Side-chain changes in a minibinder against a DUF4145 domain-containing protein

The starting design is a 68-residue minibinder that lays its first helix across a helical face of the target, a DUF4145 domain-containing protein from Burkholderiales. Every structure and binding effect described here is inferred by computation, not observed.

Target sequence: MSAPTEKWENLLTPAVMQGKFISASLYITAYDLLKESIVGRIRSFYMVGFEENGEIVDERYEKIVASRNRSILYASLDWLRENEVIDESDCKAFERIRKTRNLMAHELLAIVTVDRESDHIARFEELFSLLKKSKSGG

Starting binder sequence: MTPPGYTPAQRERLRRQDERDEEFLAHALVWFRALQEDGDPGSPRAQRAMADLQAHQIESERERRAAA

Predicted structure:
């Protein structure tokens, strides 16, 4: 004899919803920081100066980095892997991190209404580790 | 392959940004763990973690404006 009504009532409480919204928001923000670290640091590594319109980037950035993939993010990840800043295990961790972010962003109400604690803390720890690694490749 | 690398000014900006990002993540991890253990975002540990995170974000914004 379960109490499904109590579970639904508990999941809909303001405190439970607040905790889940905050957690999703923090995870999505952390993911965005990771993406910026991966893409932006490599681009800055190829920067040669500034003009009125912003940074001047070495012409080799497009040919060596950006051309690796239609997505600048995956092009950047491939560059980091080739230069041994990250390894294949890190690339697999990134995919787990991304899938978790997509779950949280796409199914935010489902996260709030379903007690699904699975792996987001473990994925967050992997995110933290990967962010630190991406910063040492410069 | 001969990229120019980072200038000293770029290195310092990146170092400051790294510190802000890592501190944000550290506070966020404290929040995740407090919420997981206490089950309540209103718990003293979760509230303290959130206050620390908010204070960090305010200070981070102040630093970004000062560096611009």
């Amino acid at each position: 004899m379960s109490a499904p009504t109590e579970k639904w009532e508990n999941l809909l409480t303001p405190a439970v919803m607040q905790g889940k919204f905050i957690s999703a928001s923090l995870y999505i923000t952390a993911y965005d920081l990771l993406k910026e670290s991966i893409v932006g640091r490599i681009r800055s590594f190829y920067m040669v100066g500034f003009e009125e319109n912003g940074e001047i980037v070495d012409e080799r950035y497009e040919k060596i980095v950006a051309s690796r993939n239609r997505s600048i993010l995956y092009a950047s990840l491939d560059w980091l892997r080739e230069n041994e800043v990250i390894d294949e295990s890190d690339c697999k961790a990134f995919e787990r991190i991304r899938k978790t972010r997509n779950l949280m962003a796409h199914e935010l109400l489902a996260i709030v209404t379903v007690d699904r604690e699975s792996d987001h803390i473990a994925r967050f720890e992997e995110l933290f580790s990967l962010l630190k690694k991406s910063k040492s490749g410069g | 392959m001969t990229p120019p690398g980072y200038t000293p000014a770029q290195r310092e900006r990146l170092r400051r940004q790294d510190e802000r990002d890592e501190e944000f993540l550290a506070h966020a991890l404290v929040w995740f763990r407090a919420l997981q253990e206490d089950g309540d975002p209103g718990s003293p540990r979760a509230q303290r973690a959130m206050a620390d995170l908010q204070a960090h974000q305010i200070e981070s914004e102040r630093e970004r404006r000062a560096a611009a």

Binder F24, L25, L29, W31 and F32 cover a largely nonpolar surface that includes target L26, A30, F124 and F128. On either side, binder D18 forms salt bridges with target R41 and K135, and binder R33 with target E125. The binder's N-terminal loop runs past target F45. Each candidate is made from, and compared with, the working design, meaning the best so far. Mutations always refer to the binder.

The first candidate combines L14->Q and E22->I in the first helix, and predicted affinity rises. Isoleucine keeps the glutamate's contact with target F128 and adds K132, while Q14 only grazes target R41, where leucine had rested. A nonpolar neighbour may suit F128, but the two effects cannot be separated. This becomes the working design.

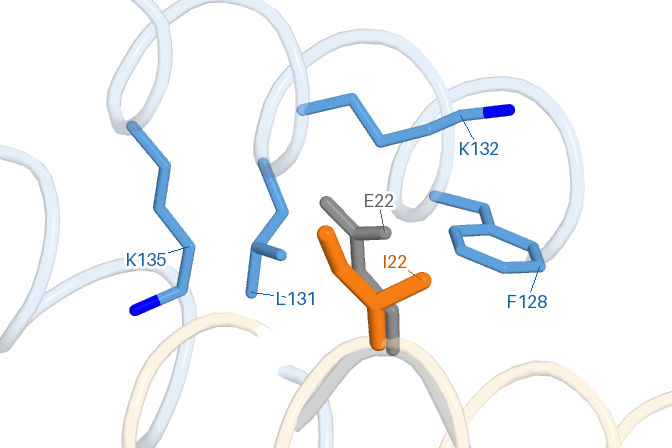
E22->I beside target F128, L131, K132 and K135, with the old side chain gray, the new one orange and target residues blue. Here and below, any dashes link polar atoms that lie close in one sampled model; the text counts only contacts that most of the models share.

With I22->E and A28->V, the design ranks about the same. The restored glutamate keeps target F128 but loses K132, and valine, further along the helix, adds target L26 to alanine's contact with F124. Either the effects offset each other or neither matters much. Neither mutation is kept.

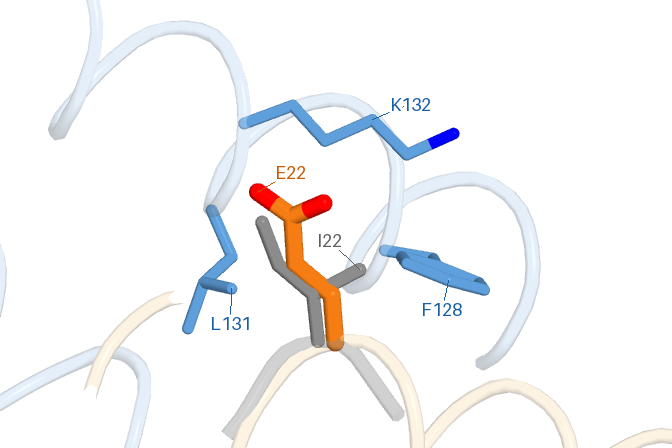
I22->E near target F128, L131 and K132.

The set L29->A, W31->F, R33->K and D40->L gives a far poorer predicted binder, which the model cannot place reliably. In the working design, these first-helix positions supply L29 against target F124 and E125, W31 against target I22 and L26, and the salt bridge to E125; loop residue D40 is peripheral. Shrinking two nonpolar side chains together may be costly, but the cause is unresolved and the set is dropped.

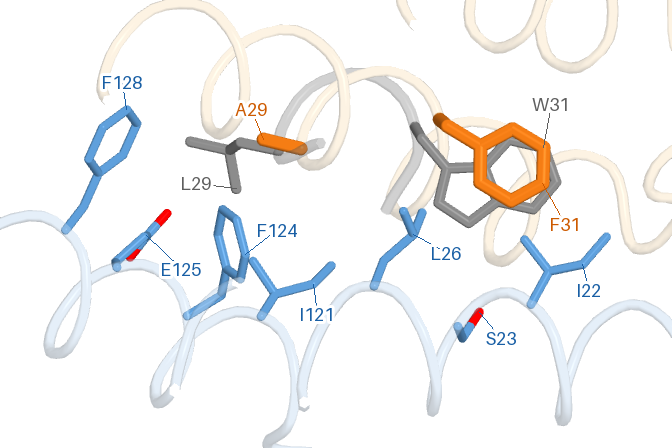
W31->F and L29->A with target I22, L26, F124 and E125.

Pairing F32->Q with L35->V makes predicted affinity fall sharply. Glutamine hydrogen-bonds to target S23 and H120 but gives up the ring's contacts with L26 and Y27, and valine no longer reaches target G19. The new bonds apparently do not repay the lost nonpolar cover at this end of the helix, and the working design stands.

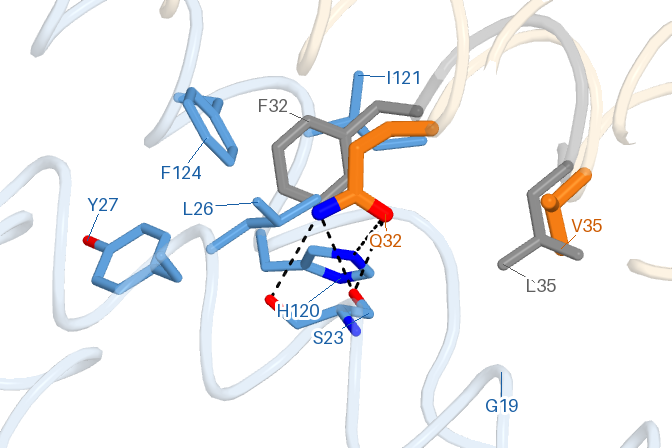
F32->Q and L35->V among target G19, S23, H120 and F124.

A candidate carrying Y6->Q, Q14->L, L25->Q and L29->Y ranks far worse and is discarded. With no dependable structure, only the old contacts offer clues. Loop residue Y6 hydrogen-bonded to target S44, and L25 lay among target A30, F124, L127, F128 and L131. A polar amide in that greasy hollow is a plausible cause, though not an isolated one.

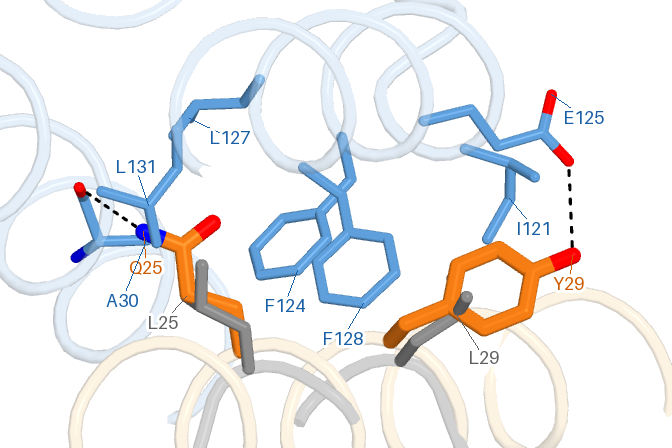
L25->Q and L29->Y near target A30, F124, E125 and F128.

Together, M1->V, L25->Y, D40->M and P41->N are expected to make a weaker binder. Tyrosine retains leucine's partners, reaches target L33 and hydrogen-bonds to the backbone of target A30. V1 stays against target F45, while in the loop after the first helix M40 meets target V16, G19 and K20, and N41 bonds to target Q18. Binder F32 loses target I121, but the contacts do not clearly explain the decline. None is retained.

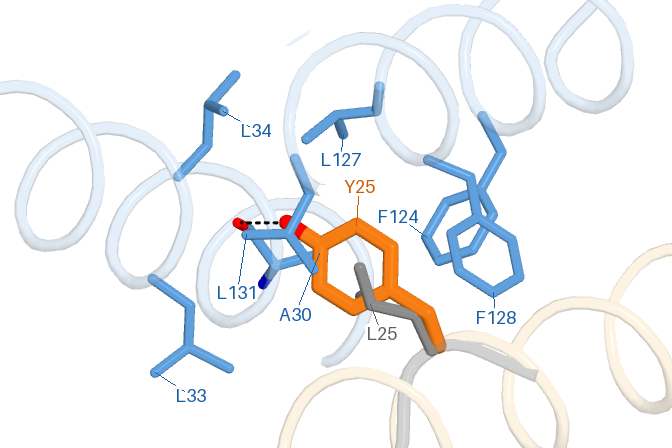
L25->Y among target A30, L33, F124, F128 and L131.

The combination Y6->D, L29->W, F32->I and P41->D is far less likely to bind, by the model, and yields no trustworthy complex. It puts negative charges where loop residues met target S44 and A15, and reshapes two helix side chains that lay against target F124. Any of these could be responsible, and the working design is unchanged.

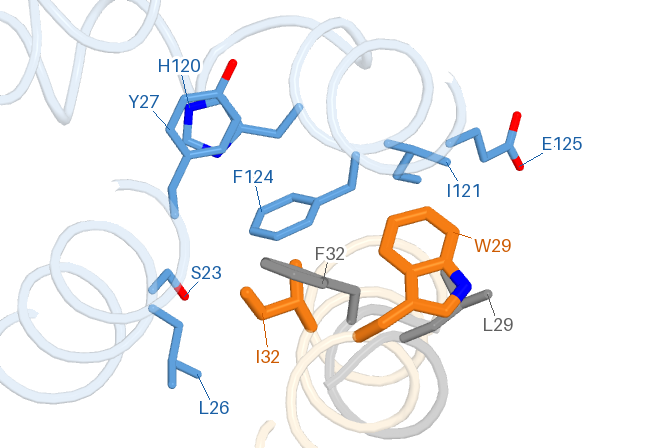
F32->I and L29->W near target S23, I121, F124 and E125.

The single mutation G5->N produces a better predicted binder. Glycine, in the N-terminal loop, had no lasting contact with the target, whereas asparagine rests against target M47 and hydrogen-bonds to its backbone. Binder M1 also gains a backbone hydrogen bond with target S136. The amide probably helps fasten a flexible segment, and N5 joins the working design.

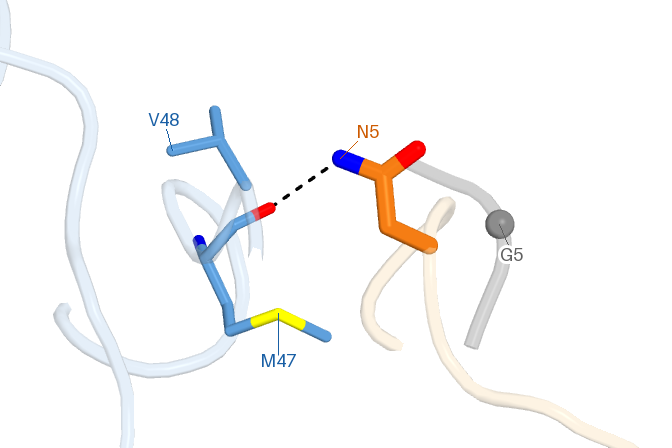
G5->N beside target M47 and V48.

Predicted affinity falls with A26->G, L29->W, Q36->A and P41->H. The three helix positions lose their hold on target F128, F124 and E125, and I121 respectively, and binder R33 loses its salt bridge. A new hydrogen bond from H41 to the backbone of target A15 seems too little to compensate, so the set is left behind.

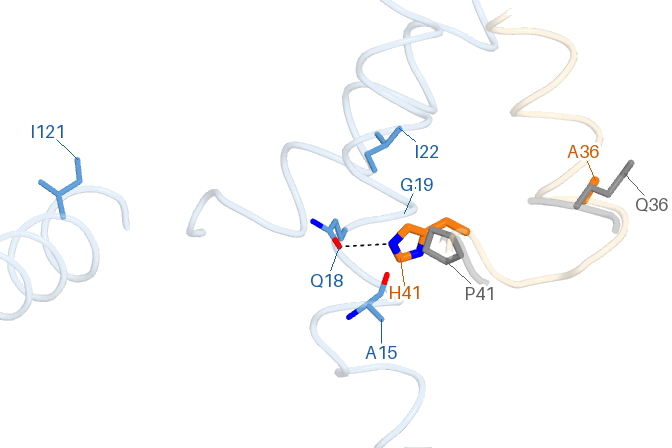
P41->H and Q36->A near target A15, Q18, G19 and I121.

The candidate with M1->L, D21->Q, A28->S and F32->L ranks better. Methionine lay against target F45, G137 and G138; leucine settles among R41, I42, F45 and W79, keeping the backbone bonds to K135 and S136. In the helix, Q21 trades a salt bridge with target K135 for a hydrogen bond, and S28 adds target L26. The smaller L32 keeps target S23, I121 and F124 but releases L26, Y27 and H120. Better nonpolar burial at position 1 may contribute, although credit belongs to the group. All four enter the working design.

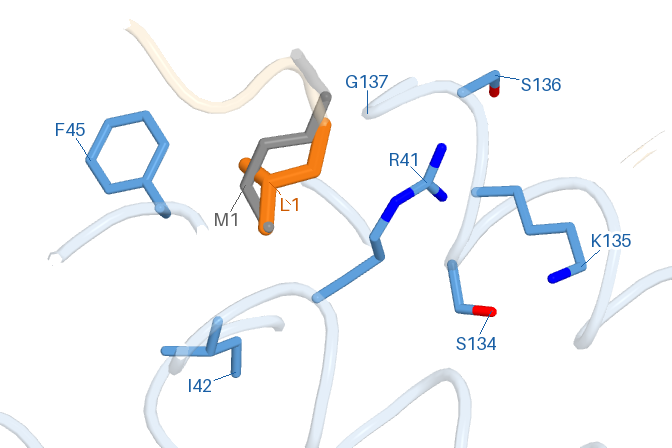
M1->L among target R41, I42, F45, K135 and S136.

On its own, L29->F is expected to weaken binding. Phenylalanine touches target F124 and E125 just as leucine did, but binder R33, one helical turn away, loses its salt bridge to E125. The ring may disturb that pairing while offering nothing in return. Leucine stays.

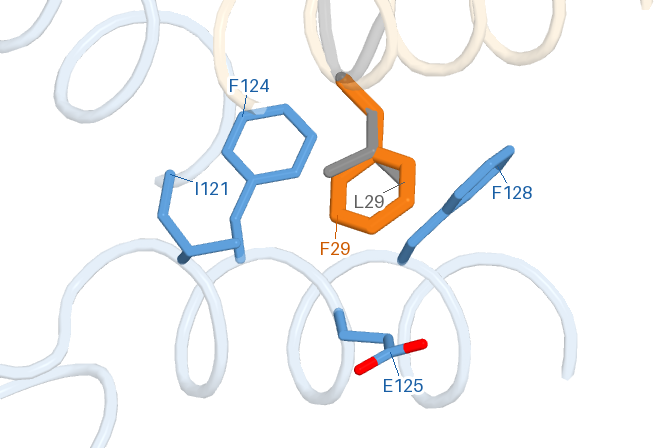
L29->F beside target I121, F124, E125 and F128.

W31->L leaves predicted affinity essentially level. Tryptophan spanned target G19, I22, S23 and L26, and leucine holds only L26. Binder L32 and L35 pick up target L26 and I22 while shedding other contacts, which suggests that this end of the helix can adjust to a smaller side chain. The working design keeps tryptophan.

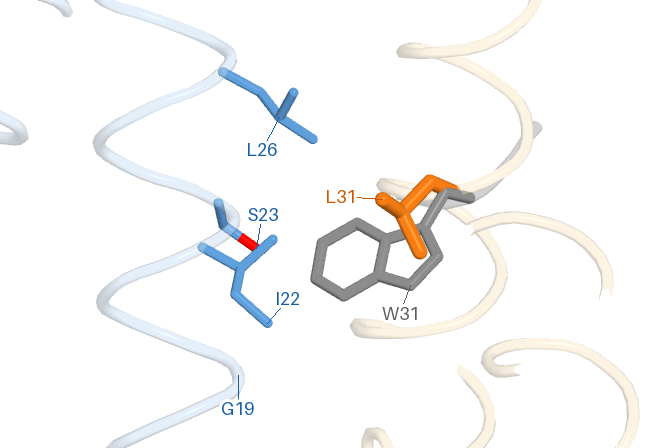
W31->L near target G19, I22, S23 and L26.

The L29->Y candidate ranks about level with the working design. Like phenylalanine, tyrosine keeps target F124 and E125 and costs binder R33 its salt bridge, but its hydroxyl hydrogen-bonds to E125. That substitute polar partner may be why the two rings fare differently. It is not adopted.

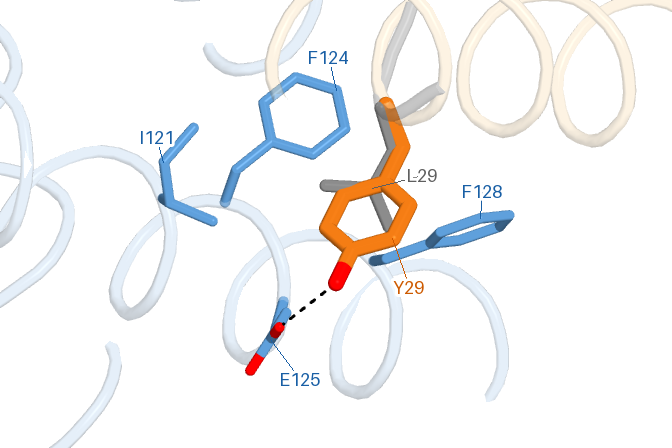
L29->Y with target I121, F124, E125 and F128.

Combining L25->F, A26->V, Q36->N and L53->K lowers predicted affinity steeply, and the binder's placement becomes uncertain. Larger side chains at 25 and 26 might crowd target F128, though tyrosine at 25 was accommodated earlier. Q36 had met target I121, and lysine brings a charge to the second helix where leucine touched target L26. No culprit can be singled out, and all four are dropped.

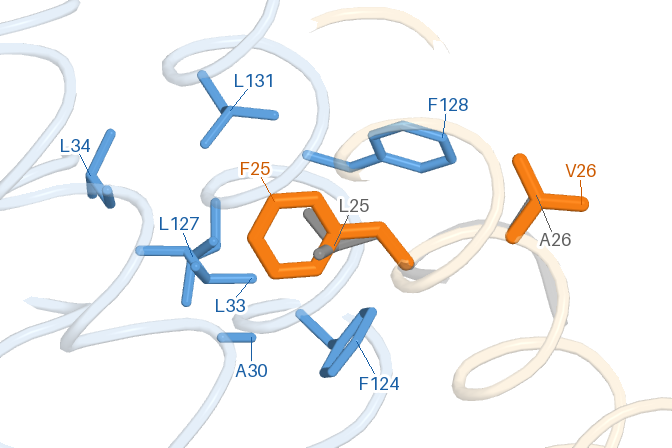
L25->F and A26->V, laid onto the earlier design's pose, near target A30, F124, F128 and L131.

With L1->M, Y6->M, W31->L and Q36->H, the design is a poorer predicted binder. M1 loses target F45 and the backbone bonds to K135 and S136, bonding to G138 instead. M6 gives up tyrosine's hydrogen bonds to target S44 and E55. L31 again holds only target L26, and H36 adds target H120. Since W31->L alone was neutral, the loop changes are reasonable suspects. The working design remains.

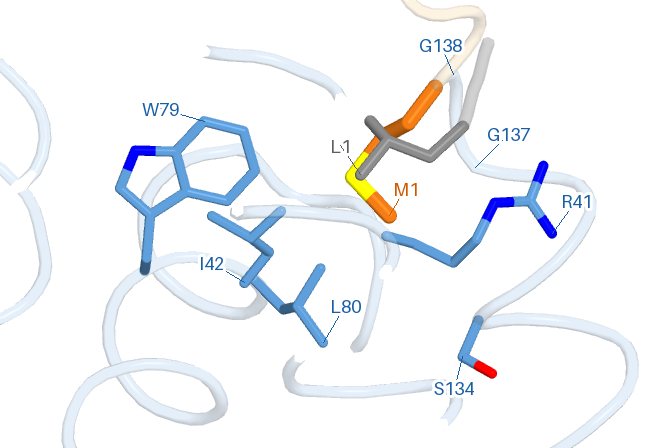
L1->M among target R41, I42, W79 and G138.

L1->E, made alone, ranks worse. Glutamate leaves the site formed by target R41, I42, F45 and W79, loses the backbone bonds and merely brushes target S136 and G138. Despite the nearby arginine, this site appears to prefer a nonpolar occupant, and leucine is retained.

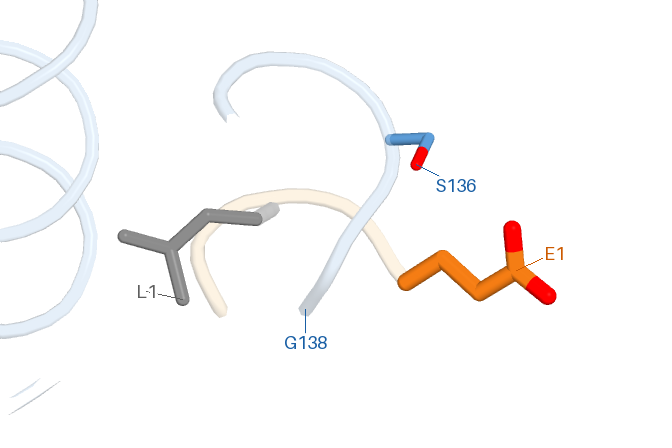
L1->E, with the old binder laid onto the new pose, near target S136 and G138.

The best design overall therefore carries M1->L, G5->N, L14->Q, D21->Q, E22->I, A28->S and F32->L. It ranks far better than the start, and its interface is confidently predicted.

Final binder sequence: LTPPNYTPAQRERQRRQDERQIEFLAHSLVWLRALQEDGDPGSPRAQRAMADLQAHQIESERERRAAA

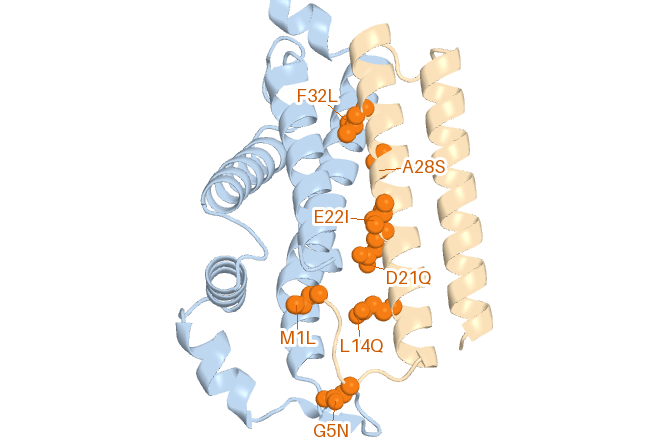
The whole final complex, with the target pale blue, the binder pale orange and side chains that differ from the start as orange spheres.

Against this target, the predictions favor a nonpolar helix face with a fastened N-terminal loop. The clearest evidence comes from single mutations: leucine over glutamate at binder position 1, near target I42, F45 and W79; asparagine over glycine at 5, bonding to the backbone of target M47; and leucine or tyrosine over phenylalanine at 29, where keeping a polar partner for target E125 seems to matter. Position 31 accepts tryptophan or leucine.

Combined mutations give more tentative support to leucine at 25 in the hollow by target F124 and F128, leucine or phenylalanine at 32, and tyrosine at 6. Binder F24 against target L26 and the salt bridges from binder D18 to target R41 and K135 also carry the modelled interface, but are never varied. The predictions argue against a negative charge at position 1 and, less firmly, against glutamine at 25 or 32 or trimming several nonpolar contacts at once.